Q: The target is the SCP2 domain-containing protein from Virgibacillus, possibly just one domain of it: MLEAGRILQQMNEAINEKSSIIKDMDAVYQFNFKNSDSATYQLVIREENSFVIEGIAEKADCTLHMKTEHFTYLATGKLSGTKAFLSGKLKVEGDMRLAIRLQDLISLYNKQ

The starting binder is a nanobody, numbered sequentially along its chain: QVQLQESGGGLVQAGGSLRLSCAAAGRTSGIVYMGWFRQAPGKEREFVGTMRWSDGRLYYADSVKGRFIISRDNAKNTVYLQMNSLKPEDTAVYYCAAIVFRPVTGQYVWYWGQGTQVTVSS

Backbone model:
Amino acid sequence: MLEAGRILQQMNEAINEKSSIIKDMDAVYQFNFKNSDSATYQLVIREENSFVIEGIAEKADCTLHMKTEHFTYLATGKLSGTKAFLSGKLKVEGDMRLAIRLQDLISLYNKQ
Amino acid sequence: QVQLQESGGGLVQAGGSLRLSCAAAGRTSGIVYMGWFRQAPGKEREFVGTMRWSDGRLYYADSVKGRFIISRDNAKNTVYLQMNSLKPEDTAVYYCAAIVFRPVTGQYVWYWGQGTQVTVSS
Repeated sequence: MLEAGRILQQMNEAINEKSSIIKDMDAVYQFNFKNSDSATYQLVIREENSFVIEGIAEKADCTLHMKTEHFTYLATGKLSGTKAFLSGKLKVEGDMRLAIRLQDLISLYNKQ
Repeated sequence: QVQLQESGGGLVQAGGSLRLSCAAAGRTSGIVYMGWFRQAPGKEREFVGTMRWSDGRLYYADSVKGRFIISRDNAKNTVYLQMNSLKPEDTAVYYCAAIVFRPVTGQYVWYWGQGTQVTVSS
């Protein structure tokens, strides 16, 4: 599992410890990480539960493209989502509202 | 701890139909998705479609939507792929796949079958 995949698993653990943050949320995020052989992950959020899997379980609602190193900075608060998007470090396809909501989920990981 | 066994592959003419089956055995209570992937020679393995096991909701790749139908038999822990209007481009090894929740580790993991060859001649 890539370092970004480990961070995603840790984010998912934080989300499930405070599952109220995903109450009324039903979404599939896809993370396409550059500079690796096969770095596609999905965070699947269904009915106040979430899990991370490498690969594709479902059609994604929001797909994020970025380098692994930039995701690490984003996840640790060293790079804001807005700056990543405006500078081209983060490319988003699909529902942009879900990308904005992802910052709330990342905040759980940062504060742990 | 989950064993997947595909069957039903073979040779078929373009425009024809073929039905694949995949039976799951072993510790199957943790299955959360079952579905199909395929790999043509010289290409990466490609998502074909999955079924979410809890409610039967279906997800398909655009390239097969409307031609391929995934169904199941809950009593047999079996998933099927009905392939209609087959094209030479559908020629591939088809793999059954499952996502399984493992309570001991709390992790979701893939299990794969050995694959079955589908060849569509023109």

A: Every structure here, and every gain, loss or lack of change, is a computed estimate rather than a measurement.

Q: What does Q107V do in the binder's CDR3?

A: It is predicted to impair binding, so the starting design remains the baseline. Q107 makes no lasting contact with the target, yet with valine the complex cannot be modelled reliably. The contacts do not explain this, though a branched side chain might alter the loop's shape.

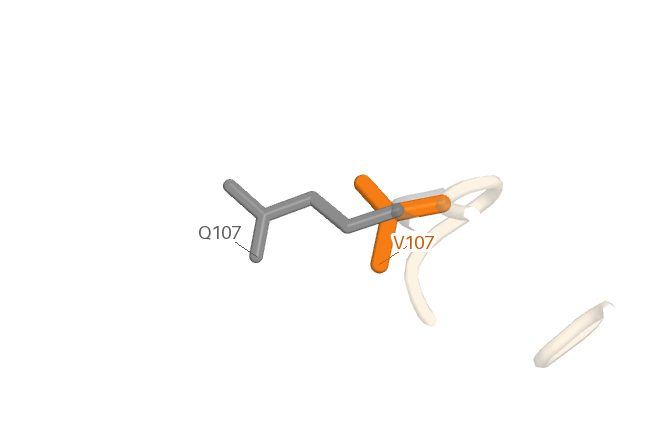
Binder substitution Q107V, with no target residue near enough to draw; close-ups show old side chains in gray, new ones in orange and target residues in blue. In every panel, a dashed line is a polar contact in that particular model; the text counts only contacts that most of the models share.

Q: What about Y59W in CDR2?

A: Predicted binding is improved, and this variant becomes the baseline. Tyrosine both hydrogen-bonds to target E58 and rests against it, and tryptophan does the same. Its larger ring system may cover that part of the target loop more fully while still offering a hydrogen-bond donor.

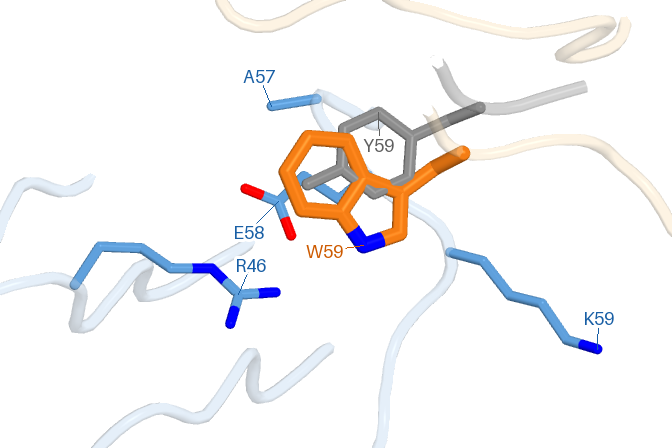
Y59W beside target R46, A57, E58 and K59.

Q: How does Y108L in CDR3 fare?

A: It is predicted to be very damaging. Binder Y108 lies against target F51, whereas leucine yields no dependable binding arrangement. Leucine is hydrophobic but has no flat ring, which suggests that ring-to-ring packing matters here.

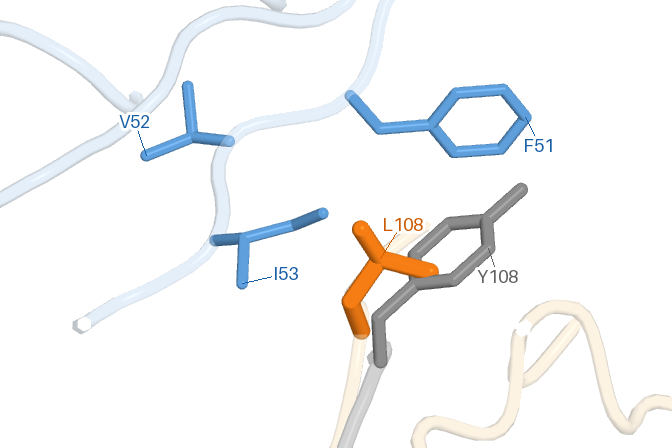
Y108L beside target F51, V52 and I53.

Q: And Y108L together with G106S, also in CDR3?

A: Predicted binding is again sharply reduced. Binder G106 has no regular target contact, the ring against target F51 is gone, and the variant's placement is uncertain. Y108L does as much alone, so this shows only that serine fails to rescue it.

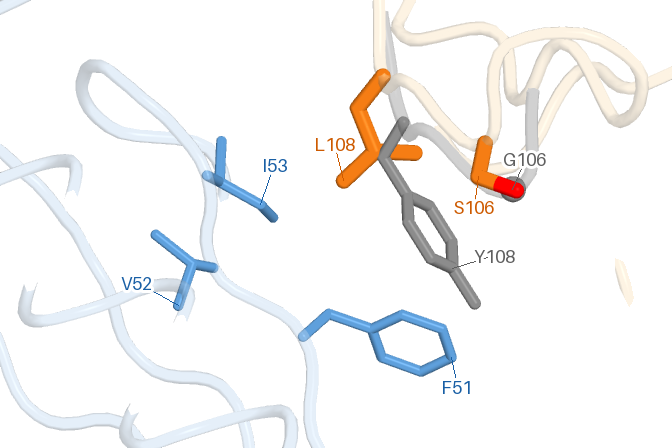
Y108L and G106S, with target F51, V52 and I53.

Q: What happens with Y108H?

A: This substitution is predicted to improve binding greatly, and it joins W59 in the baseline. Histidine sits against target F51 just as tyrosine does. A smaller aromatic ring may fit the space better, although the contact itself gives no reason for so large a gain.

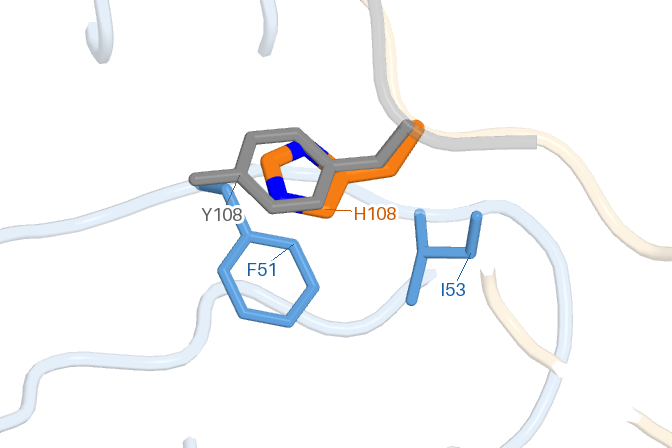
Y108H beside target F51 and I53.

Q: What comes of pairing F101P with G106S in CDR3?

A: The pair is predicted to impair binding severely. Neither position touches the target consistently, before or after, but contacts shift elsewhere. Binder Y33 gains a hydrogen bond to target R46, among other new contacts, while binder D62 loses its salt bridge to target K59 and binder I99 leaves target A57. Both substitutions restrict the backbone and may reshape the loop, but their shares cannot be separated.

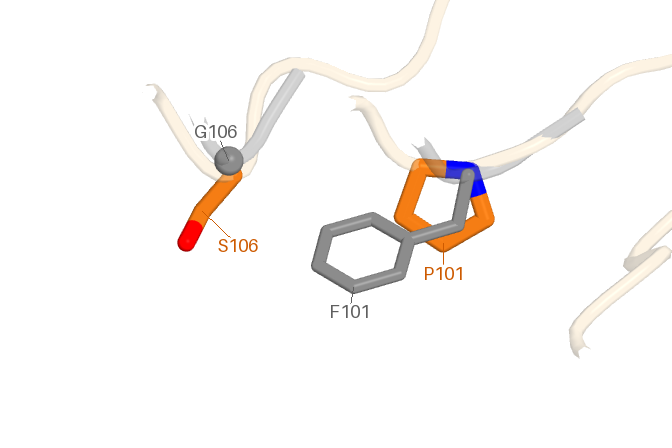
G106S and F101P, with no target residue near enough to draw.

Q: What does W110V in CDR3 do?

A: Predicted binding is greatly reduced. Binder W110 covers target I53 and I56 and hydrogen-bonds to the backbone of target E54. Valine has neither the broad surface nor the ring NH for those jobs, which probably explains why no convincing complex emerges.

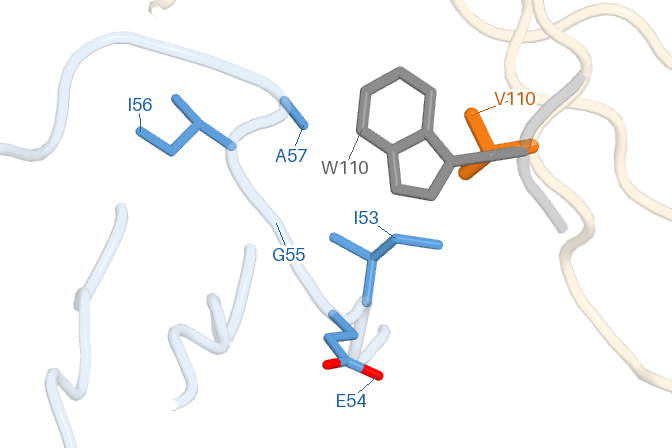
W110V overlaid on the baseline complex, with target I53, E54, G55, I56 and A57.

Q: How about T50P in CDR2?

A: It is predicted to be highly damaging. Binder T50 nestles against target A57 and hydrogen-bonds to its backbone, while proline only grazes target A57 and E58. Neighbouring contacts rearrange, with binder W59 leaving target K59 and meeting target R46. Proline cannot donate a hydrogen bond and may also distort the binder's strand.

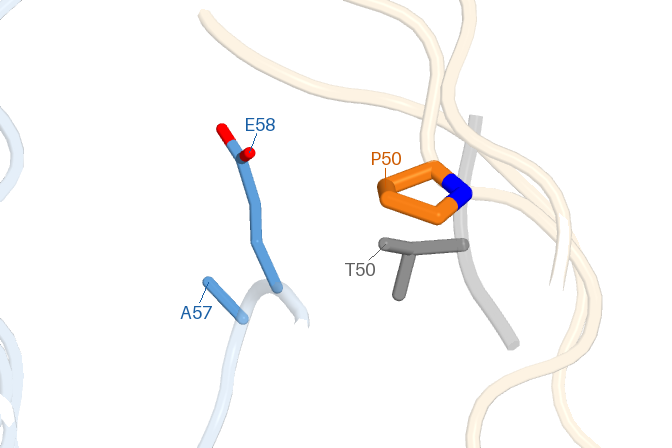
T50P beside target A57 and E58.

Q: What is the result of H108N?

A: A large drop in binding is predicted. The histidine's contact with target F51 gives way to a complex with no trustworthy placement. Asparagine can mimic some of histidine's hydrogen bonding but lacks its ring, so this result, like leucine's, points to a need for an aromatic face.

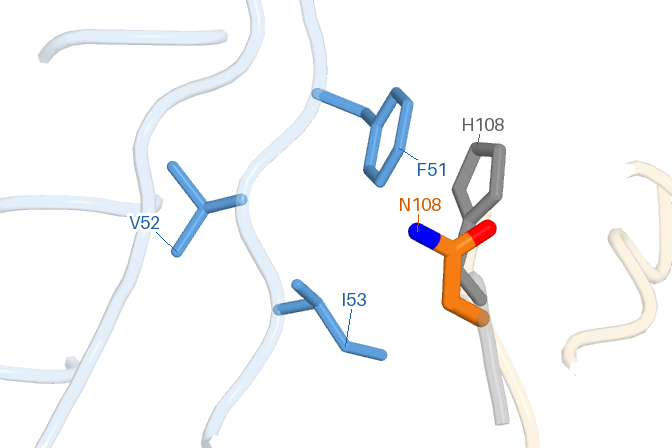
H108N overlaid on the baseline complex, with target F51, V52 and I53.

Q: And R52V in CDR2?

A: Predicted binding is much reduced. Binder R52 sits near target R46, placing two positive charges together. Valine removes that pairing but only brushes target E58. Meanwhile binder D62 loses its salt bridge to target K59, and binder K65 comes close to that same lysine. Valine may be too short, or the wrong shape, for the space arginine leaves.

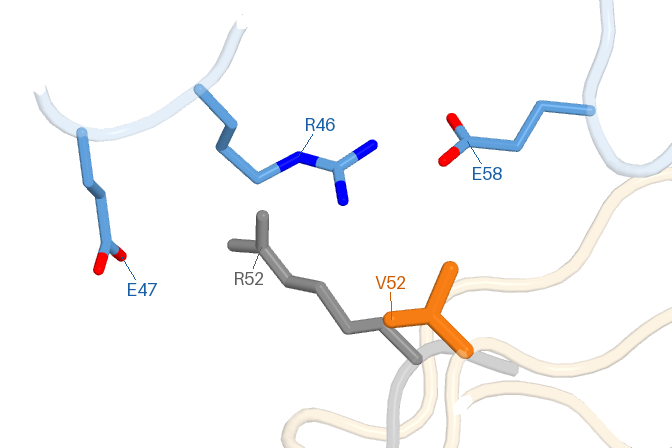
R52V beside target R46, E47 and E58.

Q: What if the reversion W59Y is combined with Q107V?

A: The combination is predicted to impair binding strongly. Binder W59 lies across target E58 and K59, whereas tyrosine packs only against E58, to which it also hydrogen-bonds. Binder V107 makes a marginal new contact with target Q9. Each of these residues is the less favored choice in an earlier single comparison, so both plausibly contribute.

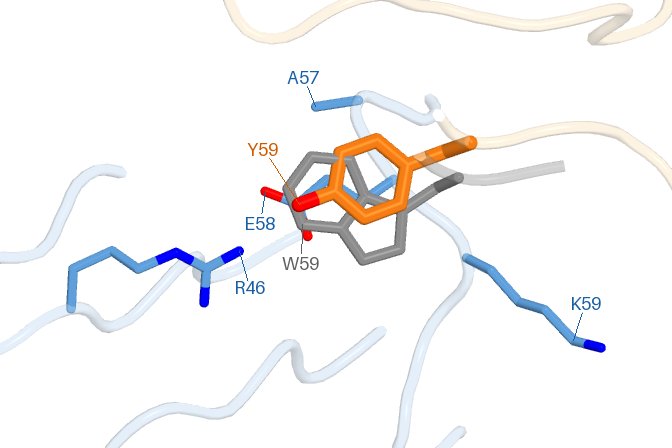
W59Y beside target R46, A57, E58 and K59.

Q: How does R52L do alongside G106S?

A: This variant is predicted to be advantageous, and both substitutions enter the baseline. Binder L52 packs against target R46, replacing a like-charge encounter with a nonpolar contact. Given valine's result, removing the charge seems insufficient, and leucine's extra reach may matter. Binder S106, like glycine, stays off the target, but neither substitution is tested alone, so the credit belongs to the pair.

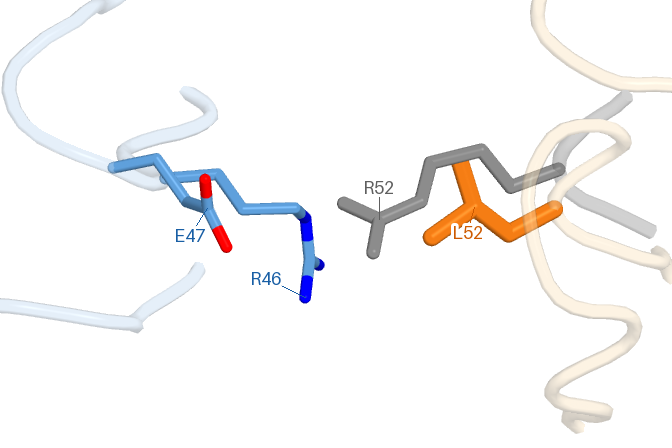
R52L beside target R46 and E47.

Q: What does Y33R do in CDR1?

A: It is predicted to be severely damaging. Binder Y33 touches target F51, A57 and E58 and hydrogen-bonds to E58. Arginine could in principle pair with that glutamate, yet no reliable complex results. Losing the ring and bringing a positive charge near target R46 may both count against it.

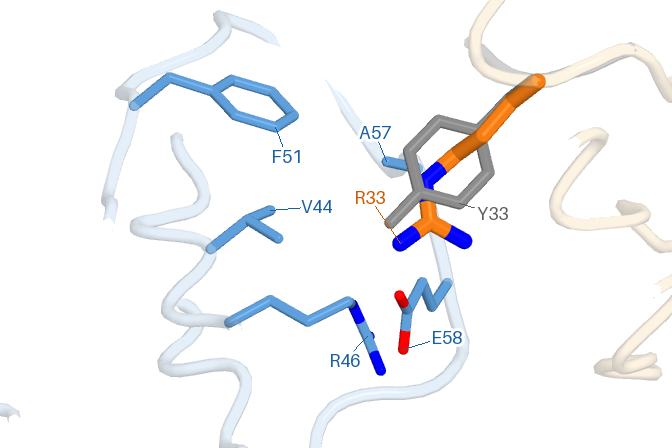
Y33R overlaid on the baseline complex, with target V44, R46, F51, A57 and E58.

Q: What about L52V with the reversion H108Y?

A: Predicted binding falls steeply. In the baseline, binder L52 meets target R46 and binder H108 meets target F51, but this variant cannot be positioned with confidence. Valine at 52 and tyrosine at 108 each compare poorly earlier, so either or both could be responsible.

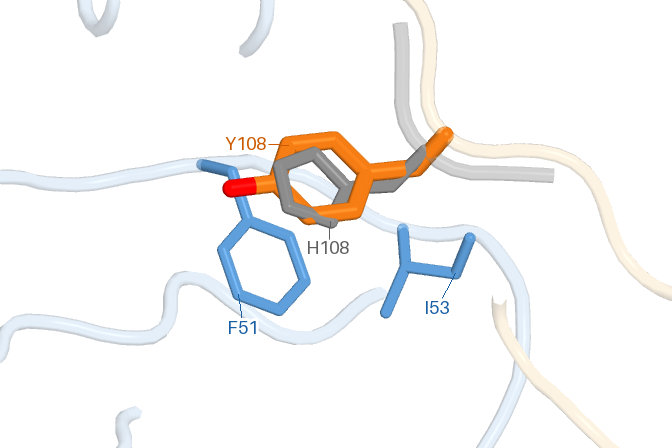
H108Y overlaid on the baseline complex, with target F51 and I53.

Q: How does R57T in CDR2 turn out?

A: It is predicted to impair binding substantially. Binder R57 forms a salt bridge with target D26, despite lying near the positive target R46. Short, neutral threonine keeps no lasting contact. Binder W59 also loses its hydrogen bond to target E58, although binder W110 gains contact with target G55. The salt bridge apparently outweighs the nearby repulsion.

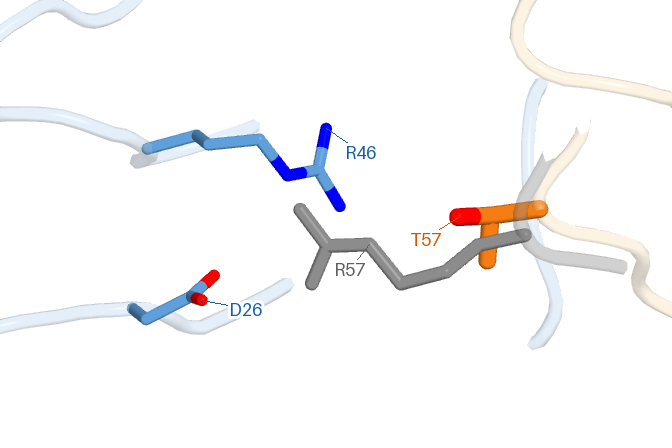
R57T beside target D26 and R46.

Q: And Y33E combined with L52F?

A: Predicted binding is heavily reduced. The model loses any clear placement, and with it the contacts of binder Y33 with target F51, A57 and E58 and of binder L52 with target R46. Glutamate may repel target E58, and phenylalanine may crowd the leucine's site, but this variant cannot distinguish those effects.

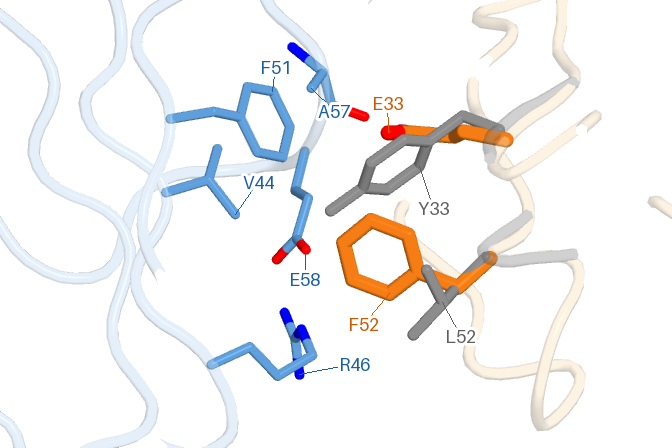
Y33E and L52F overlaid on the baseline complex, with target V44, R46, F51, A57 and E58.

Q: What happens with L52N and W110M?

A: Together they are predicted to be damaging. Asparagine gives up leucine's packing against target R46. Methionine only skims target residues I53 to I56, without tryptophan's backbone hydrogen bond. The salt bridge from binder R57 to target D26 and the hydrogen bond from binder W59 to target E58 also disappear. New packing, including binder F37 against target I56 and binder H108 against target I53, evidently does not compensate.

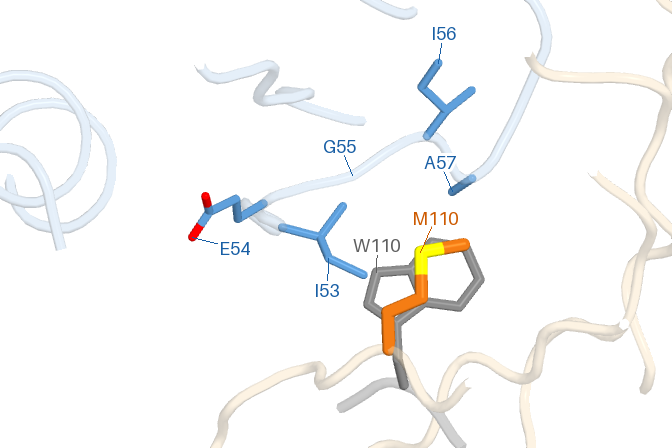
W110M beside target I53, E54, G55, I56 and A57.

Q: What does T50V do?

A: It is predicted to impair binding greatly. Valine has nearly threonine's shape but lacks the hydroxyl for a hydrogen bond to the backbone of target A57. The nanobody docks differently, with V50 against target L86. Together with proline's result, this suggests that the hydroxyl helps fix the binder's position.

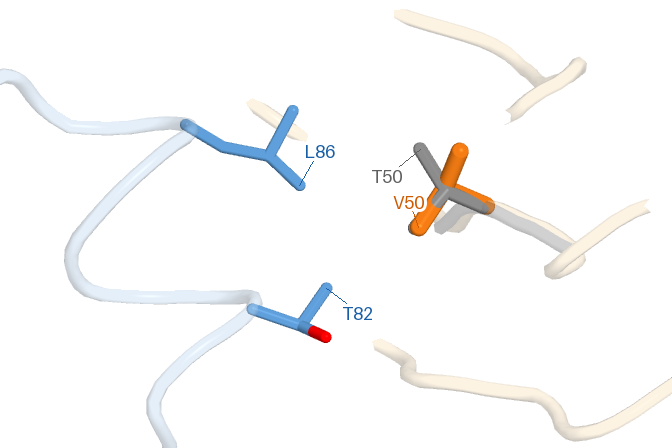
T50V in an overlay of the two binders, with target T82 and L86.

Q: And W59E?

A: Predicted binding is drastically reduced, so the baseline stands. Binder W59 hydrogen-bonds to target E58 and packs against E58 and K59. With glutamate the nanobody settles differently, and binder E59 hydrogen-bonds to target S80 and touches target T82. Losing the ring and facing another acid, target E58, probably disfavors the original arrangement.

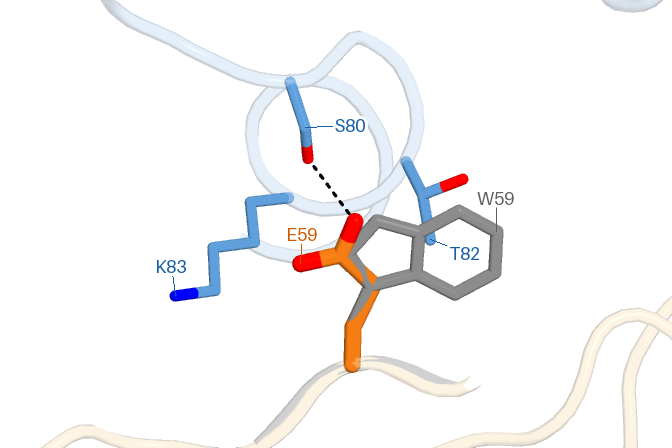
W59E in an overlay of the two binders, with target S80, T82 and K83.

Q: Which design is best overall?

A: The one carrying R52L, Y59W, G106S and Y108H, whose predicted binding is greatly improved over the start and whose interface is modelled with confidence: QVQLQESGGGLVQAGGSLRLSCAAAGRTSGIVYMGWFRQAPGKEREFVGTMLWSDGRLWYADSVKGRFIISRDNAKNTVYLQMNSLKPEDTAVYYCAAIVFRPVTSQHVWYWGQGTQVTVSS

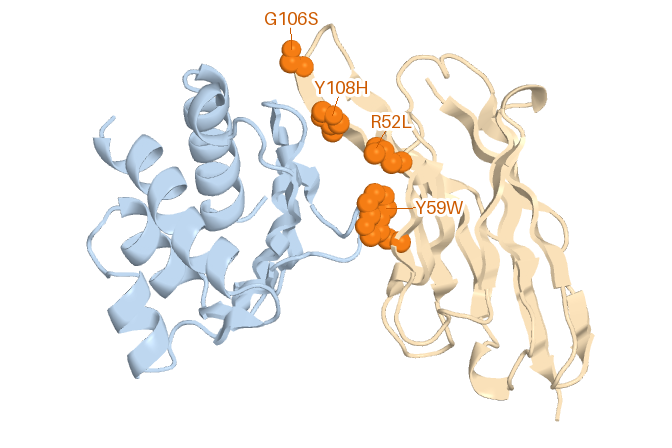
The final complex, with the target in pale blue, the binder in pale orange and the side chains that differ from the start as orange spheres.

Q: What does this target want from a binder?

A: The predictions favor covering target F51, I53 and the G55 to K59 loop with rings and well-placed hydrogen-bond donors. Binder Y33 and W59 both pack against target E58 and hydrogen-bond to it, while binder W110 spans target I53 and I56 and bonds to the E54 backbone. Position 108 favors an aromatic ring against target F51, with histidine ahead of tyrosine. Position 50 favors threonine, whose hydroxyl can reach the backbone of target A57. Binder F47 and I99 add hydrophobic packing, though neither is varied.

Around that core, the predictions favor binder R57 paired with target D26, and the best design also pairs binder D62 with target K59. Leucine at 52, seen only alongside S106, gives the best modelled result next to target R46.

They disfavor charged replacements at binder positions 33 and 59, losing the rings at 108 and 110, removing the hydroxyl at 50, and valine at 52. Even CDR3 positions off the interface call for care, since Q107V and the F101P and G106S pair both reduce predicted binding.